# Mutating a minibinder against an HTH cro/C1-type domain-containing protein

The target is an HTH cro/C1-type domain-containing protein from Rhodospirillales.

Target sequence: MTNINFNNVINRLKAAGKIKSEADMGNLLGKGPSYVSSRKSKNRPPSLDALTHLAFNLEQDIQEFQDEAREGLASVEEWESASILWELQNEVFAVIRETVQRDRPEVFDRHPELKRMTSWIKD

Starting binder: MSVEELFEKLSPEDKEAVREIIAPIEKSSKRRGKDDPEEAIEALVTGAMVLLVLAEDAGEAGNPVLDVLIKIVAEKAEEIKEEINRRKRRKR

Here is the predicted structure of the unmutated complex.
Amino acid sequence: MTNINFNNVINRLKAAGKIKSEADMGNLLGKGPSYVSSRKSKNRPPSLDALTHLAFNLEQDIQEFQDEAREGLASVEEWESASILWELQNEVFAVIRETVQRDRPEVFDRHPELKRMTSWIKD
Amino acid sequence: MSVEELFEKLSPEDKEAVREIIAPIEKSSKRRGKDDPEEAIEALVTGAMVLLVLAEDAGEAGNPVLDVLIKIVAEKAEEIKEEINRRKRRKR
């Protein structure tokens, strides 16, 4: 489950109006415009750093939407776009957790608080 | 020593850093947990994982700001977990 499907994510981000191209996706991942095509050609998932940048950008967008909605400024189209971003954020969070558990298991042994909290999450 | 005591020993700059980092994690946790408190825990754990990995990669593993951050996140997650467990006992 560590594999984000780049095309699926790109299509959903386009539907939400967040990006216009694969190159724009690279920027959301905190990388350059060729990042996605390079990772796809090598059959490699995005790095944890890239996933974290994406998660941060999604959270910022959702928080900005909530601020606009609280002020009564959100259109129907903006509500629909936010729904897509919320669903995607759930999936990105799960991929991040799985990536850390797979690639950095030593962090859980060093930090008992994290190990305990992680045990509460069902995969 | 309590999380509150550890926080109060931080410099004013470090206290502000803790507040700035915790705020979006807590806001995301509360937003996601409105209908499903298990989603609140998932957001807190994800935030903690990212904080720890990024700090270790940056060579900041012993930073007292990081220690306070993780303890705050853990305290919030424990409160939510206890409420989830109380709800499950009522439904059995």

Every structure and binding outcome here is a computed prediction, and nothing has been measured.

## 1. V50T + A77R

V50T + A77R appears highly detrimental to predicted binding. In the starting design, our first parent, binder Val50 rests on target Thr52 and binder Ala77 on target Met117. The variant cannot be placed reliably, so we can only suspect that added polarity or bulk disrupts these contacts.

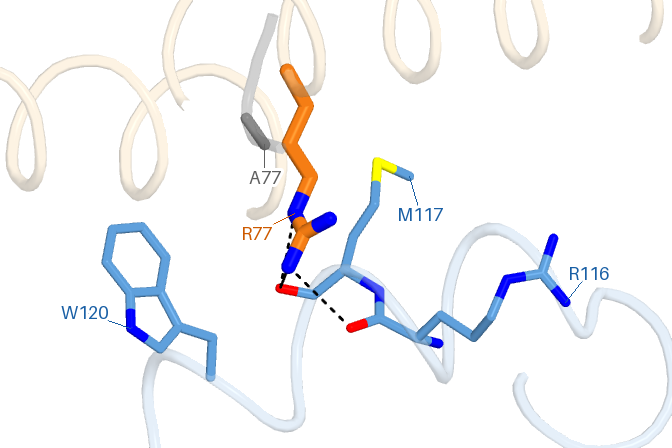
A77R beside target Arg116, Met117 and Trp120, with the old side chain gray, the new one orange and target residues blue. In every panel, a dashed line is a polar contact in that particular model; some don't hold up in repeat predictions, and the text doesn't count them.

## 2. E42M + E56Q

For E42M + E56Q, the computed verdict is destabilizing for binding. Binder Met42 keeps its predecessor's neighbors and adds target Phe93. Binder Gln56, however, trades salt bridges to target Arg104 and Arg110 for a hydrogen bond to Glu106, plausibly a poor exchange.

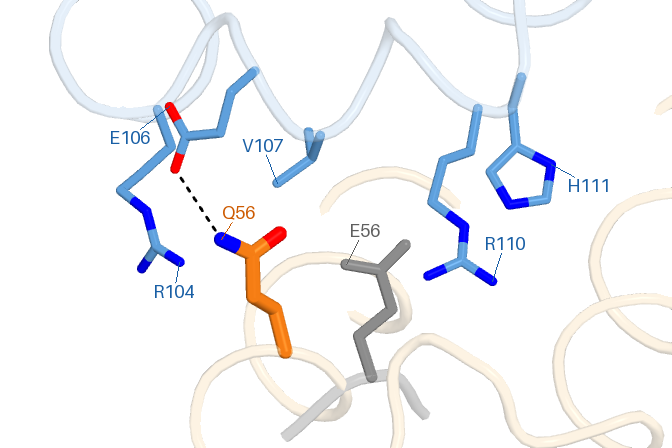
E56Q among target Arg104, Glu106, Val107, Arg110 and His111.

## 3. I21N + P24I

I21N + P24I appears to improve modelled binding, and this variant becomes the parent. Binder Pro24 only grazes target Gln63, whereas Ile24 makes a backbone hydrogen bond with it and leans on target Phe56. Removing proline may also steady helix 2. Binder position 21 has no lasting contact either way, so Ile24 is the likelier contributor, though it is not tested alone.

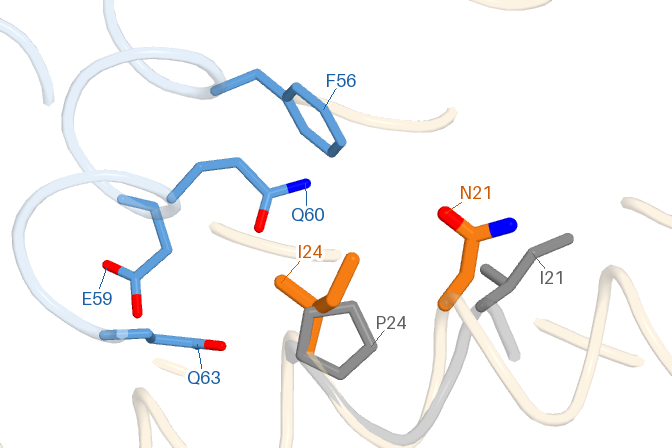
P24I and I21N, with target Phe56, Glu59, Gln60 and Gln63.

## 4. E42R + I70V

According to the prediction, E42R + I70V makes the binder better at holding the target, and both mutations carry forward. Binder Arg42 replaces a salt bridge to target Arg97 with a like-charge approach, but reaches the target's Lys122 backbone and pairs with Asp123, which may compensate. Binder Val70 retains the contact with target His111.

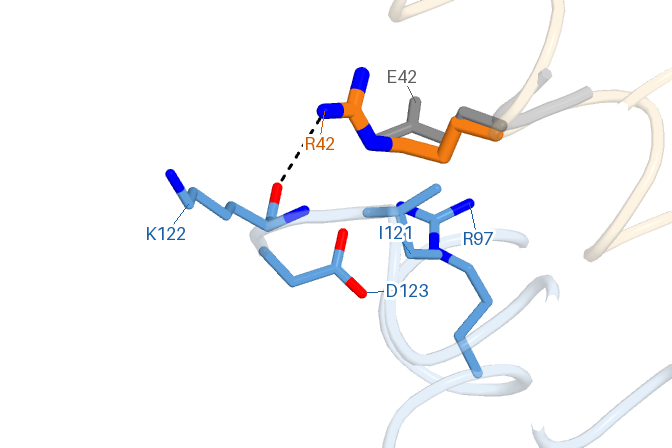
E42R near target Arg97, Ile121, Lys122 and Asp123.

## 5. R32I + V70P

Our model suggests that R32I + V70P hinders recognition of the target. Binder Ile32 still touches target Phe93 but cannot make arginine's hydrogen bond to Asn90. Binder Pro70 contacts target Leu114 instead of His111 and, lacking an amide hydrogen, may disturb helix 4.

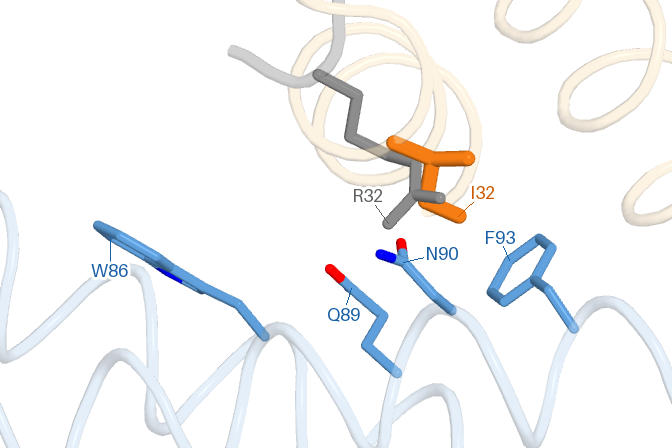
R32I with target Trp86, Gln89, Asn90 and Phe93.

## 6. L51F + V70A

L51F + V70A appears detrimental to computed binding. Despite its size, binder Phe51 loses leucine's contact with target Phe56. Binder Ala70 leaves target His111 and only brushes Glu113 and Met117. Poorer packing at either site could account for the decline.

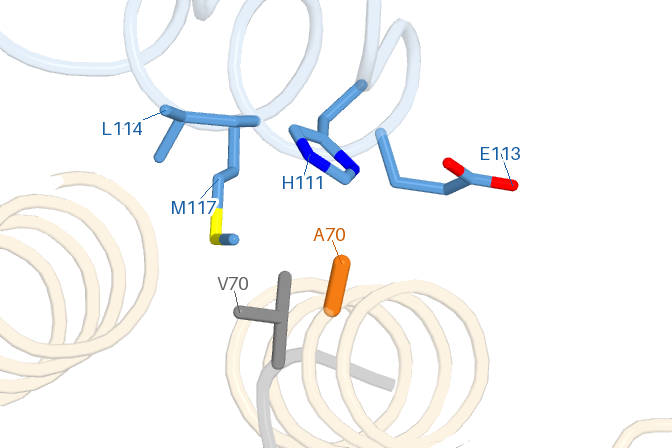
V70A beside target His111, Glu113, Leu114 and Met117.

## 7. K27R + A74V

The predicted verdict on K27R + A74V is weaker binding. Binder Arg27 keeps target Gln63, Asp67 and Arg70 as neighbors, and binder Val74 still meets target Glu113 and Met117. These contacts do not explain the result, although β-branched valine generally suits a helix less well than alanine.

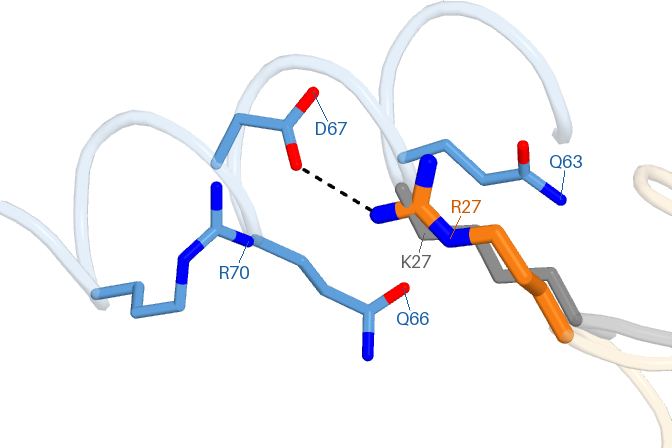
K27R with target Gln63, Gln66, Asp67 and Arg70.

## 8. R31K + K71E

R31K + K71E appears to impair modelled binding severely. Binder Lys31 keeps its charge yet loses the salt bridge to target Glu59 and the packing against Ile62, Gln66 and Trp86. Reversing the charge at binder position 71 removes the bridge to target Glu113. Helices 2 and 4 probably both loosen their hold.

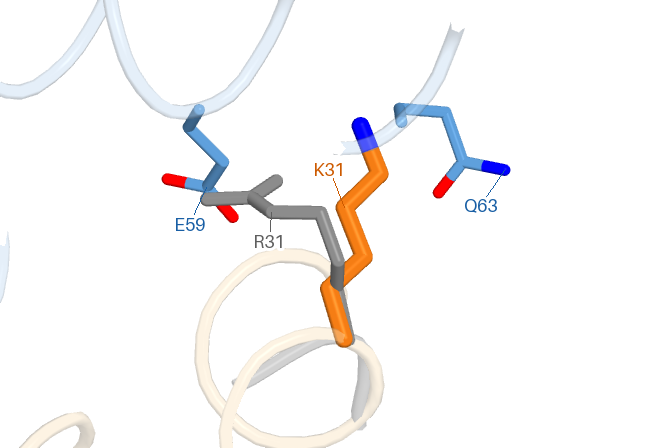
R31K near target Glu59 and Gln63, with the parent superposed on the variant's pose.

## 9. I24N + E56D

I24N + E56D is predicted to leave the binder worse at holding the target. Binder Asn24 loses the backbone hydrogen bond with target Gln63, while binder Asp56 preserves the bridges to target Arg104 and Arg110. That points tentatively to binder position 24, though binder Leu54 also slips off target Thr52 and His53.

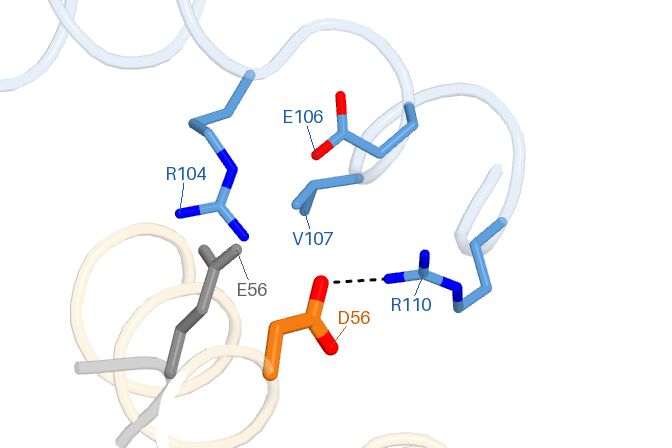
E56D among target Arg104, Glu106, Val107 and Arg110.

## 10. L54E + K71Y

Our model suggests that L54E + K71Y weakens recognition. Binder Leu54 covers target Thr52, His53 and Phe56, whereas glutamate only skims Thr52, perhaps because burying its charge is costly. Binder Tyr71 stays against target Glu113 but cannot form a salt bridge.

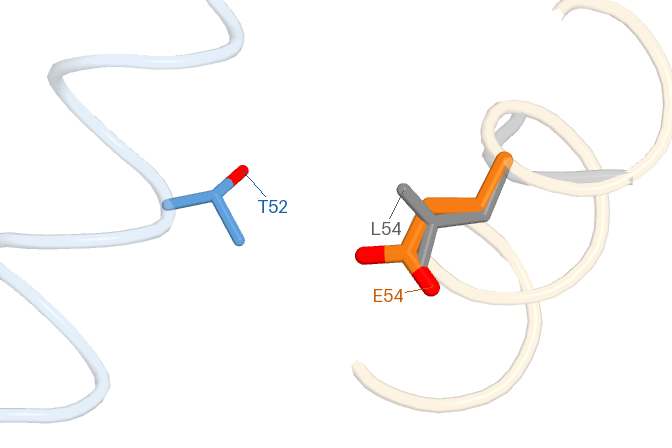
L54E beside target Thr52, with the parent superposed on the variant's pose.

## 11. L51N + E56L

L51N + E56L appears harmful to predicted binding. The binder's polar Asn51 gives up target Phe56, and its nonpolar Leu56 forfeits the bridges to target Arg104 and Arg110. Each side chain seems mismatched to its patch, one aromatic and the other charged.

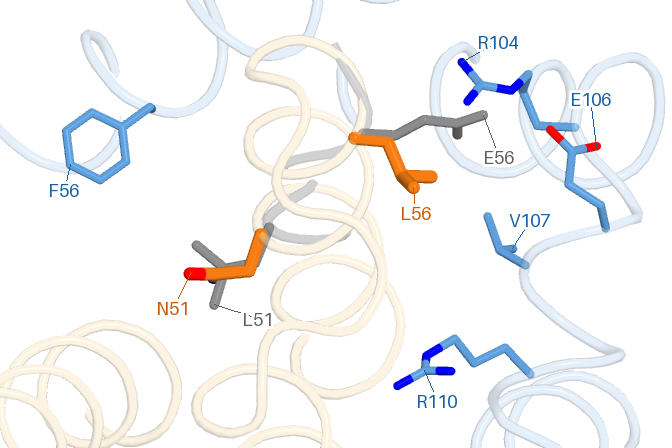
E56L and L51N, with target Phe56, Arg104, Glu106, Val107 and Arg110.

## 12. R31L + V50A

For R31L + V50A, the computed verdict is roughly neutral, so the parent stays. Binder Leu31 loses the salt bridge but lies along target Glu59, Ile62, Gln63 and Gln66, suggesting that packing can substitute for charge here. Binder Ala50 largely withdraws from target Thr52 and Ile96, while binder Thr46 picks up the latter, perhaps compensating.

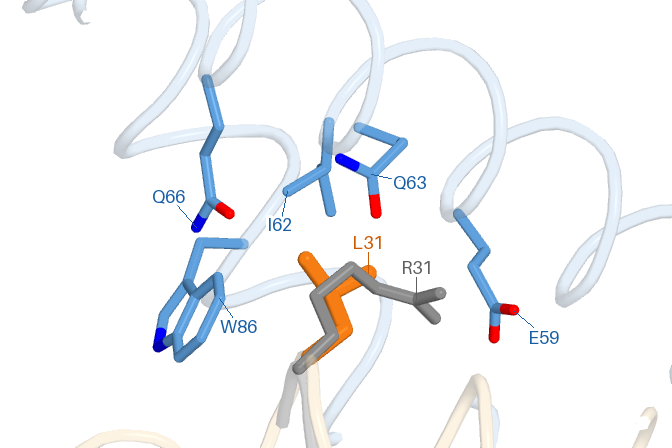
R31L with target Glu59, Ile62, Gln63, Gln66 and Trp86, the parent superposed on the variant's pose.

## 13. V50R + D57Y

V50R + D57Y appears to impair predicted binding greatly. Binder Arg50 exchanges target Ile96 for Phe56, bringing a charge into largely nonpolar surroundings. Binder Tyr57 leaves target Asp49 and scarcely reaches Leu48 and Arg104. Either larger side chain may be hard to accommodate.

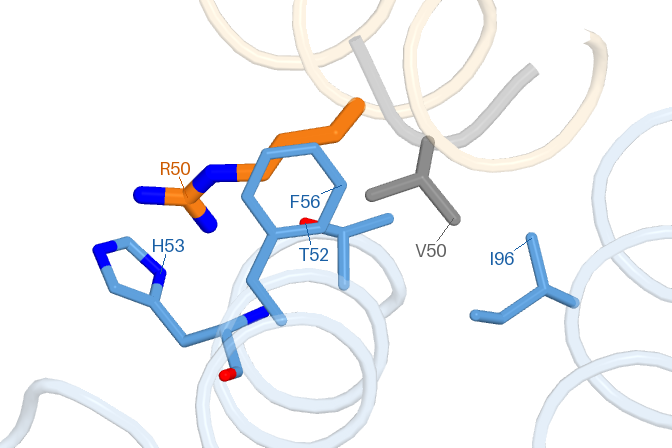
V50R among target Thr52, His53, Phe56 and Ile96.

## 14. L54I + D57Y

According to the prediction, L54I + D57Y makes the binder much worse at holding the target. Binder Ile54 keeps target Thr52 but loses His53 and Phe56, so branching may matter. Binder Tyr57 contacts target Leu48 instead of Asp49. Its presence in another large decline makes it suspect, without isolating it.

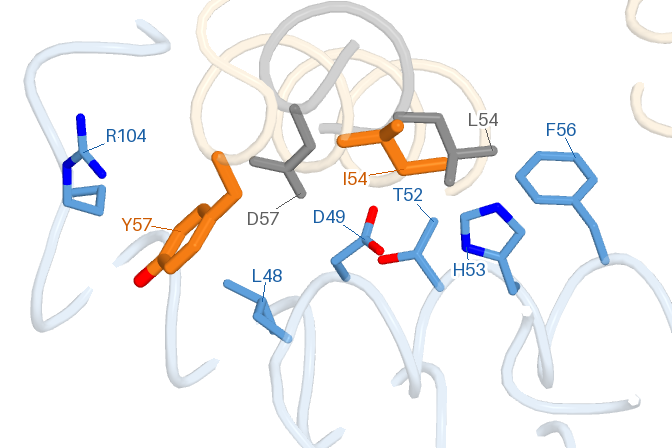
L54I and D57Y, with target Leu48, Asp49, Thr52, His53, Phe56 and Arg104.

## 15. R32Y + R42T

Our model suggests that R32Y + R42T enhances recognition, making this the new parent. Binder Tyr32 nestles against target Trp86, Asn90 and Phe93 and hydrogen-bonds to Trp86, Gln89 and the Asn90 backbone. A ring with a polar tip seems well suited to this mixture of aromatics and amides. Binder Thr42 surrenders target Ile121, Lys122 and Asp123 but touches Arg97 without charge repulsion. Both mutations may contribute.

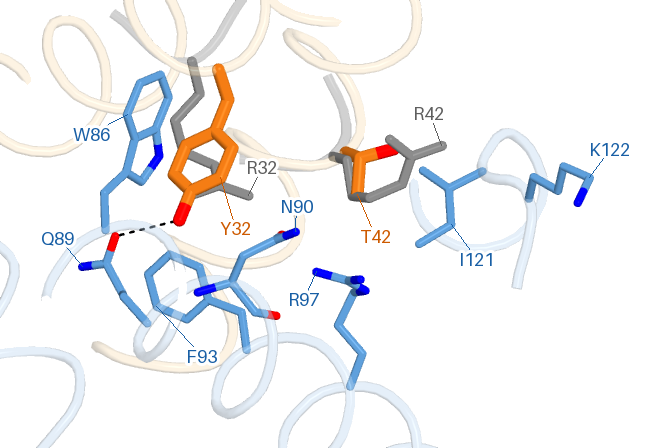
R32Y and R42T, with target Trp86, Gln89, Asn90, Phe93, Arg97, Ile121 and Lys122.

## 16. K71F + A74E

K71F + A74E appears strongly detrimental to modelled binding. Binder Phe71 loses touch with target Glu113, lysine's salt-bridge partner. Binder Glu74 gains a bridge to target Arg116 but also sits close to that same Glu113. Replacing attraction with repulsion there probably outweighs the gain.

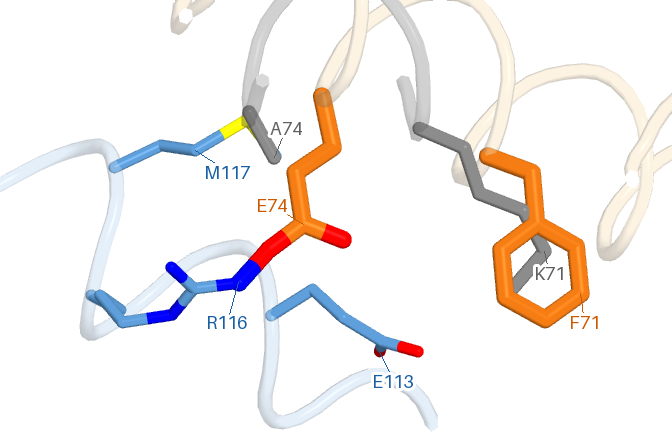
A74E and K71F beside target Glu113, Arg116 and Met117.

## 17. L54F + D57G

The predicted verdict on L54F + D57G is about neutral, and neither mutation is kept. Binder Phe54 holds target Thr52 and His53 but loses Phe56. Binder Gly57 sheds both a hydrogen bond to target His53 and a like-charge approach to Asp49, effects that may cancel.

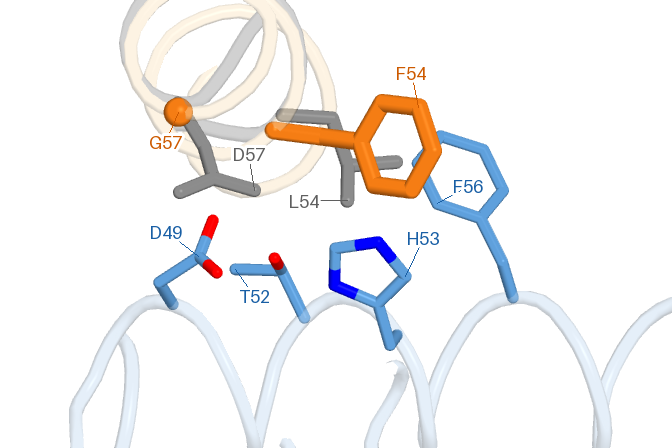
L54F and D57G with target Asp49, Thr52, His53 and Phe56.

## 18. L52K + L54P

L52K + L54P appears to impair computed binding drastically. In the parent, binder Leu52 meets target Val107 and His111, and binder Leu54 meets target Thr52, His53 and Phe56. No trustworthy arrangement emerges for the variant, but a charge at a packing site and a proline within helix 3 are both plausible causes.

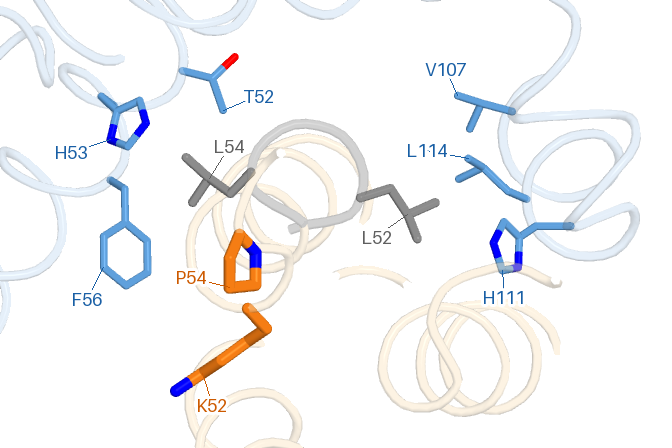
L54P and L52K superposed on the parent's pose, with target Thr52, His53, Phe56, Val107, His111 and Leu114.

## 19. R31E + V70I

According to the prediction, R31E + V70I weakens the binder's hold. Binder Glu31 still touches target Gln66 and Trp86 but loses the bridge to Glu59, which may now repel it. Neighboring binder Tyr32 also loses its hydrogen bonds. Binder Ile70 keeps target His111 but drops Leu114.

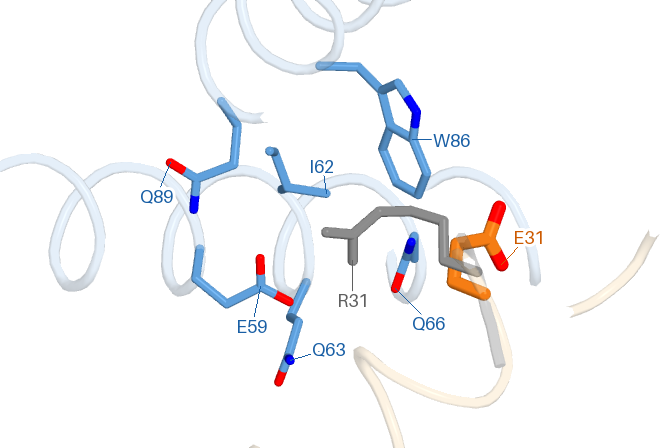
R31E among target Glu59, Ile62, Gln63, Gln66, Trp86 and Gln89.

## The final design and what the target favors

Variant 15 is the best overall, carrying I21N + P24I + R32Y + E42T + I70V relative to the start. It is predicted to bind far better than the starting design, with a confidently modelled interface.

Final binder: MSVEELFEKLSPEDKEAVRENIAIIEKSSKRYGKDDPEEAITALVTGAMVLLVLAEDAGEAGNPVLDVLVKIVAEKAEEIKEEINRRKRRKR

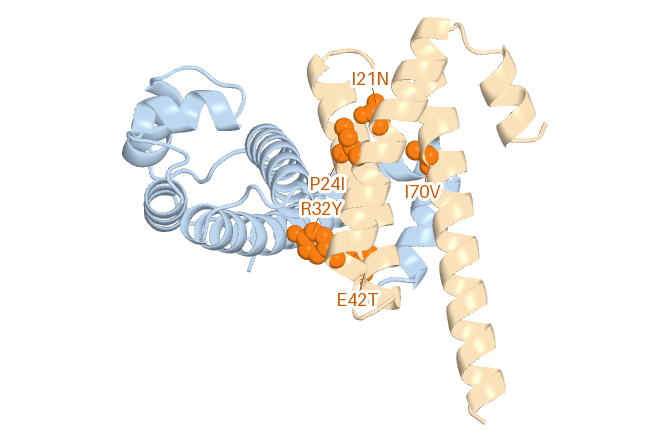
The final complex, with the target pale blue, the binder pale orange and side chains that differ from the start as orange spheres.

Because the mutations come in pairs, preferences at single positions remain inferences. The predictions favor a largely nonpolar face on binder helix 3. Its Val45, Thr46, Met49 and Val53 sit in the interface but are never varied. Around them, the binder does best with a small nonpolar residue at 50, leucine at 51 and 52, and leucine or phenylalanine at 54. Toward the edges, the favored binder residues are Thr42 beside target Arg97, Glu56 facing target Arg104, and aspartate or glycine at 57.

On binder helix 2, the predictions favor Ile24 near target Phe56 and Gln63, Tyr32 against target Trp86 and Phe93, and an arginine or leucine at 31 that can lie along target Ile62 and Gln66. On helix 4, they favor binder Val70 against target His111, binder Lys71 paired with target Glu113, and alanines at binder positions 74 and 77 against target Met117.

The changes to avoid in the binder are those that accompany predicted losses: proline in the contacting helices, polar or charged residues at 50, 51, 52 or 54, tyrosine at 57, and larger side chains at 74 or 77. The same goes for replacing Glu56 or Lys71, for lysine at 31, and for new acidic groups facing target Glu59 or Glu113.